# Minibinder design against an HTH arsR-type domain

The starting design is an 87-residue minibinder that lays two helices against an HTH arsR-type domain-containing protein from Halobacteria. All structures and binding outcomes here are computed predictions, not measurements.

Target: MSETDRQPTEEVRQPDPPLPEESGLTLEEYLAMQQAIGHPTRFRILRTLVANEELSAADLKTAVDVESHNFHYHLDELVDVGLVDKRQRRTADSQGFYTYYRPTAMGWGILEHGVEELMRREREFNDAYS

Starting design: DDDDDDDDEEQFYKFIRYLYRALRRNKEILQRLLAKGPGNKKLQIAITIEIMENLLQMMITYGPEAPEYEEIKRQYYFYKALYKALQ

Modelled complex:
């Protein structure tokens, strides 16, 4: 007796392309950004930067209240995916520089149109049916 | 903390390497946006500004004595002209 009724996997329906033709991001780039802000610490870092526009690492760490050795790892992950930009500025009365951070255009957009948008839509649904 | 006490030379190369990576990413995004026509002009302007800021940061980091400075400056003025054209 032979088992011949199995079908090949090529009959599986393929999804439509996930991104609009007008996107400046590849799918891989977009998903990397989403994965980065899926972590609670990195989400709080990005929110804090959006609320304050720019902060030094020291001020950001204080505002987010996270353990020192993990903070720079998380900040670097946001920088690496392009949600946060690293900058340097000359100090007022010295020849030195210090590093500060800002959200990128994608950092502003992914927060505004991602998790916070879902929360807004959930509230609207609850209000409509309560 | 130890991240503030890293070797100055090591911190320089880490930062400059980041700036080149950020610049490359932003150029790729802008090229994709421009290739799709005029539809997302606000985003084109925002990315062009980020490219200009990456280049300014490179100029600050290298300083005018570095051999890289003049090429970075040339690119800055190219994108400044693009920024004006997008207005």
């Amino acid at each position: 007796m032979s088992e011949t009724d199995r079908q090949p996997t090529e009959e599986v329906r393929q999804p439509d392309p996930p991104l609009p033709e007008e996107s400046g991001l590849t799918l891989e780039e977009y998903l990397a950004m989403q994965q980065a802000i899926g972590h609670p610490t990195r989400f709080r870092i990005l929110r804090t930067l959006v609320a304050n526009e720019e902060l030094s690492a020291a001020d950001l760490k204080t505002a987010v209240d996270v353990e020192s050795h993990n903070f720079h790892y998380h900040l670097d992950e946001l920088v690496d995916v392009g949600l946060v930009d690293k900058r340097q500025r000359r100090t007022a009365d010295s020849q030195g520089f210090y590093t500060y951070y800002r959200p990128t255009a994608m950092g502003w957009g992914i927060l505004e149109h991602g998790v916070e948008e879902l929360m807004r839509r959930e509230r609207e649904f609850n209000d409509a049916y309560s | 903390d130890d991240d503030d006490d890293d070797d100055d030379e090591e911190q320089f190369y880490k930062f400059i390497r980041y700036l080149y990576r950020a610049l490359r990413r932003n150029k790729e995004i802008l090229q994709r946006l421009l290739a799709k026509g005029p539809g997302n002009k606000k985003l084109q302007i925002a990315i062009t500004i980020e490219i200009m800021e990456n280049l300014l940061q490179m100029m600050i980091t290298y300083g005018p004595e570095a051999p890289e400075y003049e090429e970075i400056k040339r690119q800055y003025y190219f994108y400044k002209a693009l920024y004006k054209a997008l207005q």

On binder helix 1, Phe15 and Tyr18 lie on the target strand around Lys86, Arg21 and Arg25 engage target Asp80, and Ile29 through Lys36 follow the target's Glu21 to Leu25 stretch. On helix 2, Leu43 and Glu50 cover target Thr104 to Met106, while Glu53, Gln57 and Ile60 reach target Arg87, Gln88, Phe97 and Arg102. Each variant edits the working design, the best so far.

## 1. L56E

Against the starting design, L56E is predicted to make a better binder. Neither leucine nor glutamate at this helix 2 position holds a steady target contact, and binder Glu53 and Gln57 lose some packing, so the contacts do not explain the gain. L56E enters the working design.

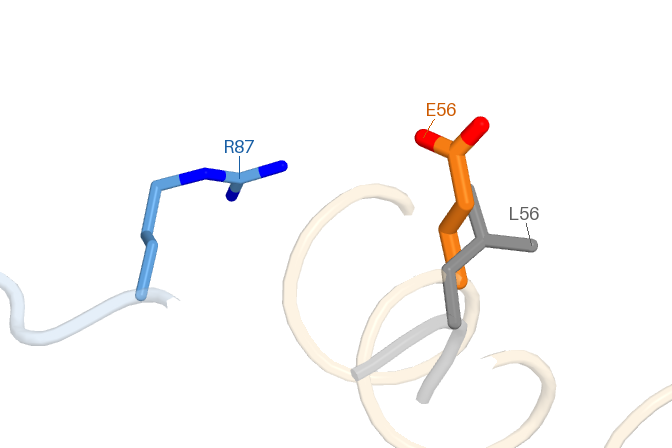
L56E near target Arg87, with the old side chain in gray, the new one in orange and the target in blue. Here and below, any dashes link polar atoms that lie close in one sampled model; only those that persist from model to model count as bonds in the text.

## 2. F15Y, N40D and E50R

This variant is expected to bind much less tightly than the working design. Binder Tyr15 adds a hydrogen bond to the target's Gln88 backbone, while Asp40, in the loop, loses a faint contact with target Glu22. Arg50 abandons target Thr104 and Ala105 for a salt bridge with Asp85, close to the like-charged Arg87, and the pose shifts. The charge reversal is a plausible cause but is not isolated. The edits are dropped.

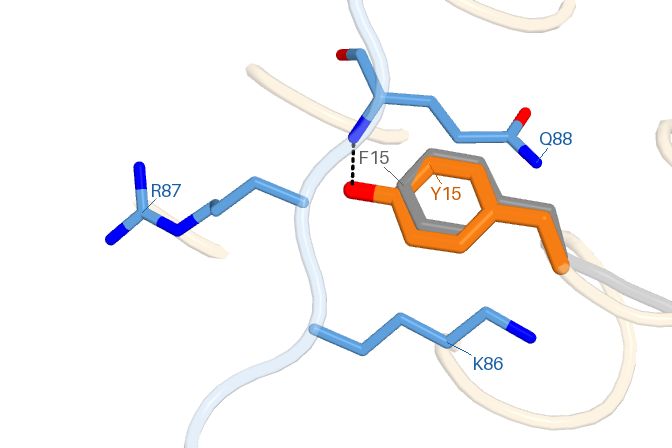
F15Y beside target Lys86, Arg87 and Gln88.

## 3. F15Y, L33I and N54M

This form has a far weaker predicted grip. Binder Tyr15 again bonds to the target's Gln88 backbone but no longer packs on Lys86. Ile33 keeps leucine's contact with target Gly24, and Met54, like asparagine, only grazes target Asp85. These small changes hardly explain the loss, and none of the edits is kept.

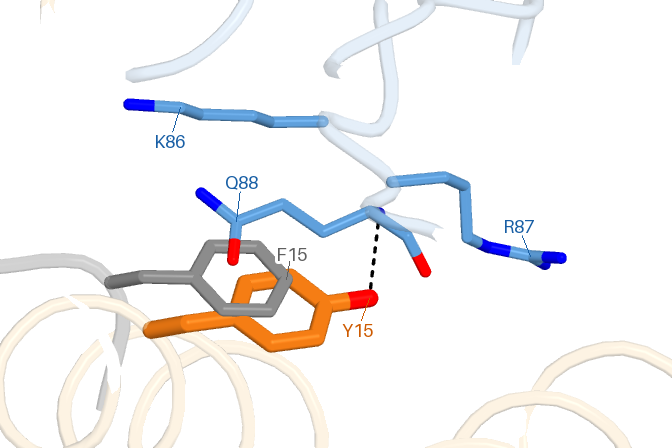
F15Y with target Lys86, Arg87 and Gln88.

## 4. F15R and E50D

Together, F15R and E50D are predicted to improve the binder. Arg15 trades aromatic packing on target Lys86 and Arg87 for a hydrogen bond to the Lys86 backbone, while still lying against Gln88. The shorter Asp50 keeps the backbone bond to target Ala105, and binder Ile47 now packs there too, perhaps reflecting a closer fit. Their contributions cannot be separated, and both carry forward.

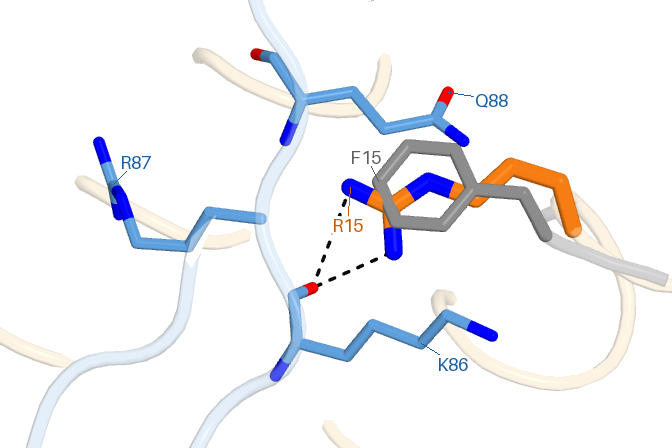
F15R beside target Lys86, Arg87 and Gln88.

## 5. N40H and I60Y

The variant should, by prediction, bind far less tightly. Binder His40 keeps the packing on target Glu22 and adds a bond to its backbone. Tyr60 only brushes target Gln88, Arg90 and Phe97, whereas isoleucine rested against Phe97. Either ring may be too bulky for its site, and both are set aside.

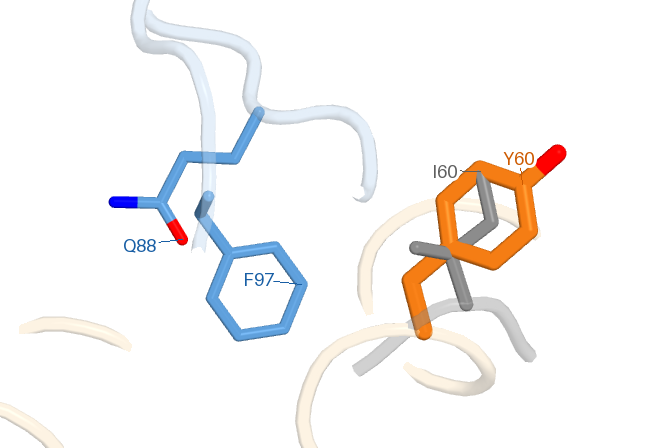
I60Y near target Gln88 and Phe97.

## 6. R15F, E56L and I60L

In the prediction, this form grips about as tightly as the working design. Binder Phe15 restores its original packing, Leu56 makes no steady contact, and Leu60 lies against target Arg90 and Phe97. Arg15 and Glu56 therefore seem dispensable here, though Leu60 could be masking a cost. The working design stands.

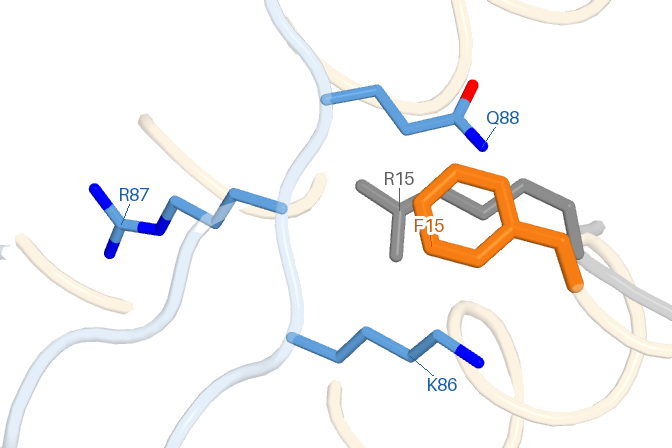
R15F beside target Lys86, Arg87 and Gln88.

## 7. R25W and Q57H

These edits are predicted to leave a much poorer binder, for which no reliable placement emerges. Binder Arg25 had bonded to the target's Asp80 backbone and packed on Val81 and Gly82, while Gln57 had bonded to the Gln88 backbone. Rigid rings may be unable to reproduce those bonds, but either edit could be responsible. Neither is kept.

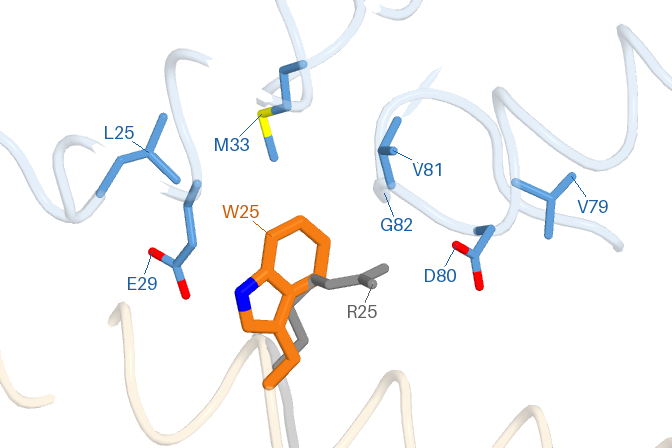
R25W, laid onto the earlier design's pose, with target Leu25, Glu29, Met33 and Val79 to Gly82.

## 8. N54R

The N54R variant is expected to bind far less tightly, and it has no dependable modelled pose. Binder Asn54, on helix 2, makes no steady contact but sits near target Asp85 and Thor104's side of the site. There may be little room for a long side chain, which would also fit the variant containing Met54. Asparagine stays.

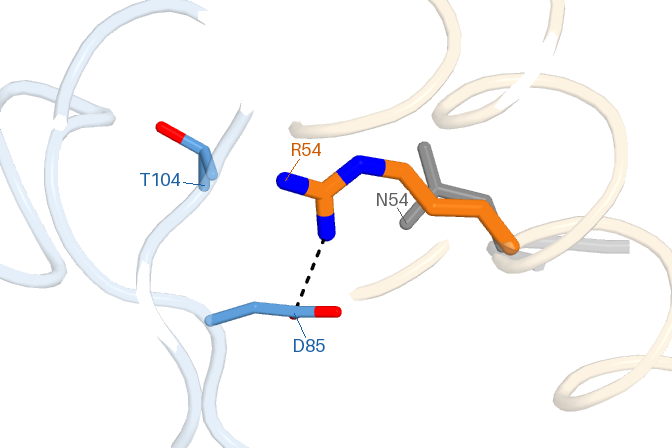
N54R near target Asp85 and Thr104.

## 9. R32V

The R32V form has a weaker predicted grip. Binder Arg32 bonded to the target's Gly24 backbone and formed a salt bridge with Glu29. Valine packs on target Glu22 to Gly24 but can make neither polar interaction, which probably accounts for the decline. Binder Leu33 and Leu43 also lose packing. Arginine is retained.

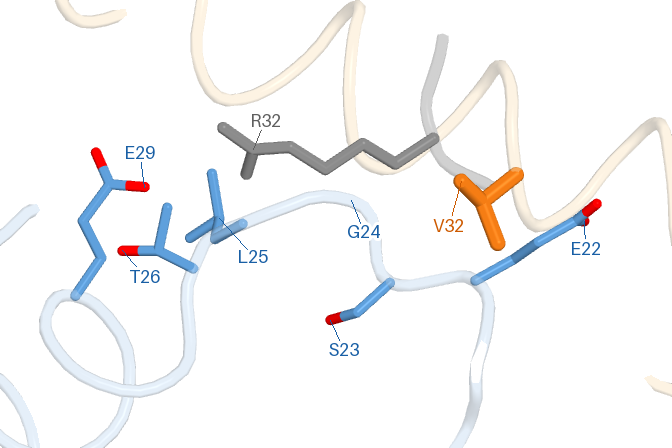
R32V with target Glu22 to Thr26 and Glu29.

## 10. R25E and I60L

Against the working design, this pair is predicted to give a far poorer binder. Glu25 loses arginine's hold on target Asp80 to Gly82 and brings negative charge toward an acidic patch. Leu60 packs on target Arg89, Arg90 and Phe97. Since variant 6 tolerated Leu60, R25E is the likelier cause. The pair is dropped.

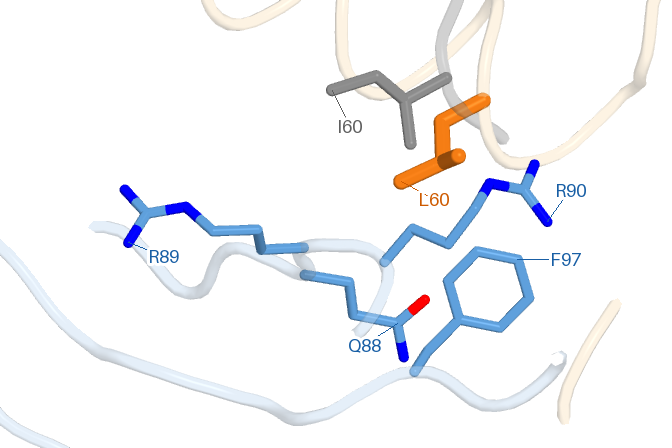
I60L with target Gln88, Arg89, Arg90 and Phe97.

## 11. D5G, A46G and I60L

This variant is expected to bind more tightly. Binder position 5 has no steady contact before or after, position 46 still only skims target Ala105, and Leu60 adds packing on Gln88 to that on Phe97. Binder Leu33 and Leu43 gain target Ser23, and Lys42 forms a salt bridge with Glu112, although Ile47 leaves Ala105. Removing the methyl at 46 may let helix 2 settle differently, but no edit is isolated. All three carry forward.

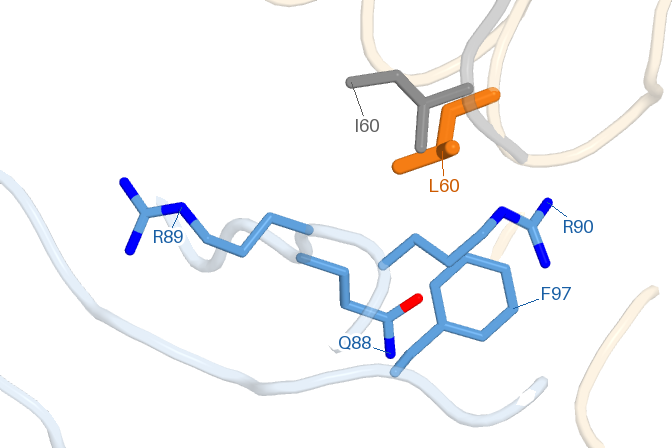
I60L beside target Gln88, Arg89, Arg90 and Phe97.

## 12. E53D

The E53D form is predicted to grip about as tightly as the working design. The shorter acid keeps the salt bridges to target Arg87 and Arg102 and no longer sits close to the like-charged Asp85. Charge appears to matter more than length here. Glu53 stays.

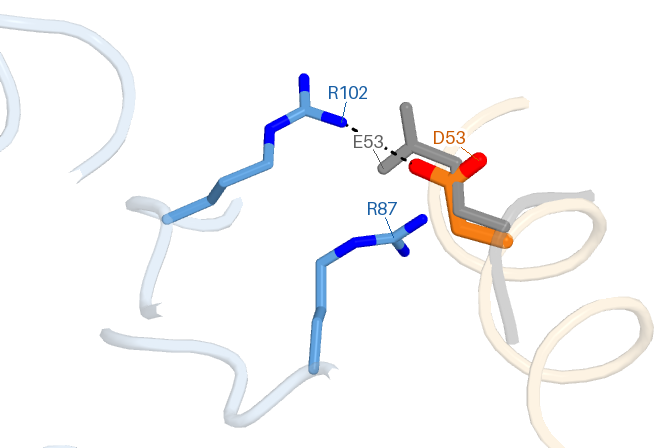
E53D with target Arg87 and Arg102.

## 13. N40W

N40W is predicted to leave a much poorer binder. Tryptophan packs on target Glu22 and Ser23 but loses asparagine's bond to the Glu22 backbone. Binder Leu33 and Leu43 come away from Ser23, and Ile29 from Gly24, suggesting that the large ring disturbs its neighbours' fit. The edit is discarded.

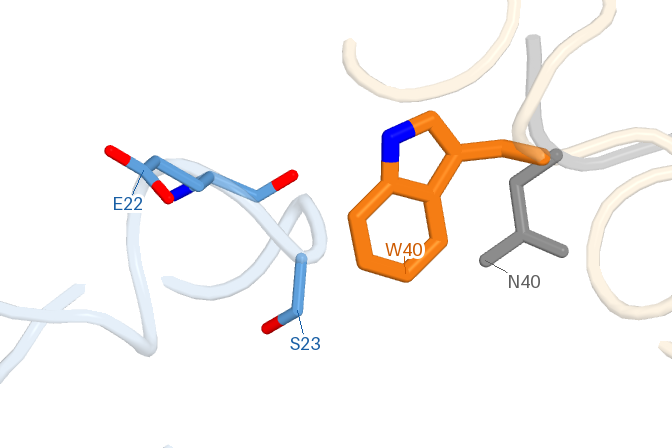
N40W beside target Glu22 and Ser23.

## 14. L43G and L60M

The variant is expected to bind about as well as the working design. Binder Gly43 gives up all of leucine's packing on target Ser23, Ala105 and Met106. Met60 keeps target Gln88 and Phe97 and adds Arg89, while binder Lys36 gains backbone bonds to Glu21 and Ser23. Either Leu43 contributes little or these gains offset its loss. Neither edit is adopted.

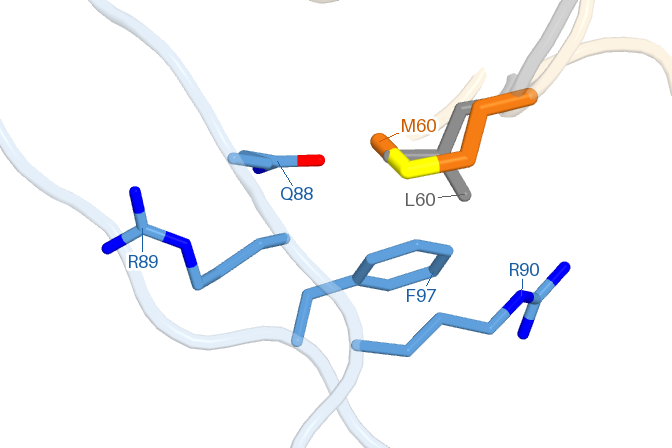
L60M with target Gln88, Arg89, Arg90 and Phe97.

## 15. R21K

The R21K form has essentially the same modelled grip. Lysine keeps the positive charge on helix 1 but makes only marginal contact with target Asp80, so arginine's salt bridge seems to add little. The working design keeps Arg21.

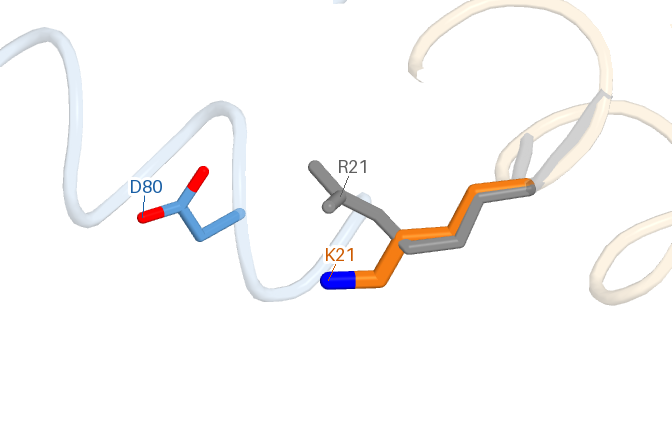
R21K near target Asp80.

## 16. R15F, L43F and D50E

These edits are predicted to make a far poorer binder. Phe15 again trades the bond to target Lys86 for packing. Phe43 retains target Met106 but loses Ser23 and Ala105, Glu50 keeps its Ala105 bond but leaves Thr104, and binder Lys42 loses its salt bridge with Glu112. Since variant 6 tolerated Phe15, added bulk on helix 2 is the likelier problem. None is kept.

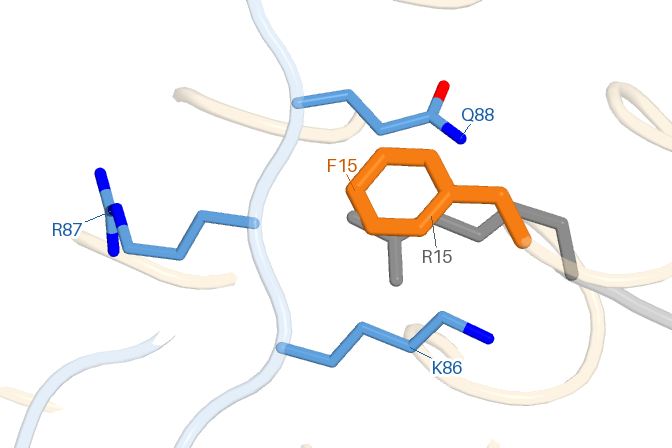
R15F with target Lys86, Arg87 and Gln88.

## 17. R17A and N26S

This variant is expected to bind about as well as the working design. Neither helix 1 position has a steady target contact before or after, which fits the neutral result. The working design is unchanged.

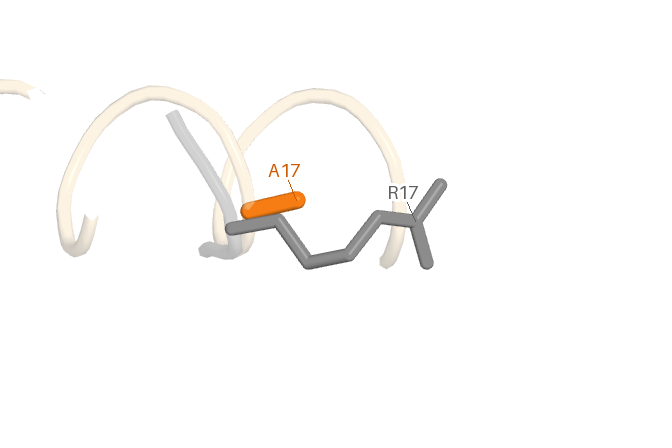
R17A, with no target residue close enough to be drawn.

## What the target wants from a binder

The best design is variant 11, which carries D5G, F15R, A46G, E50D, L56E and I60L. It is predicted to bind far better than the start, with a confidently modelled interface.

Final design: DDDDGDDDEEQFYKRIRYLYRALRRNKEILQRLLAKGPGNKKLQIGITIDIMENLEQMMLTYGPEAPEYEEIKRQYYFYKALYKALQ

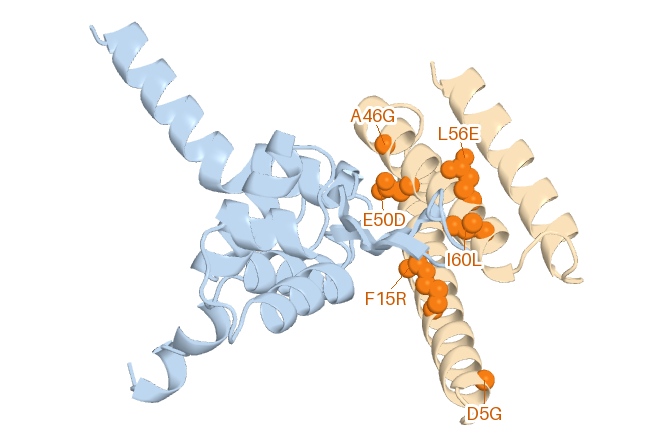
The final complex, with the target in pale blue, the binder in pale orange and side chains that differ from the start as orange spheres.

On binder helix 1, the predictions favor long, positive side chains that can bond to the target's backbone beside acidic residues: Arg32 at Gly24 and Glu29 and, with less direct evidence, Arg25 at Asp80. Position 15 accepts arginine or phenylalanine, and position 21 arginine or lysine. Tyr18 and Ile29 contact the target from start to finish but are never varied.

In the loop and helix 2, they favor compact asparagines at 40 and 54, an acid at 50 facing target Ala105 (aspartate in the best design), and either acid at 53 facing Arg87 and Arg102. Position 60 suits a non-aromatic hydrophobic residue against target Phe97, and Gln57 supplies a bond to the Gln88 backbone.

The clearest edits to avoid are N40W, N54R and R32V, each predicted to weaken binding alone. Charge reversals at 25 and 50, and new rings at 25, 43, 57 and 60, also fare poorly, as does tyrosine at 15, but these appear only alongside other edits.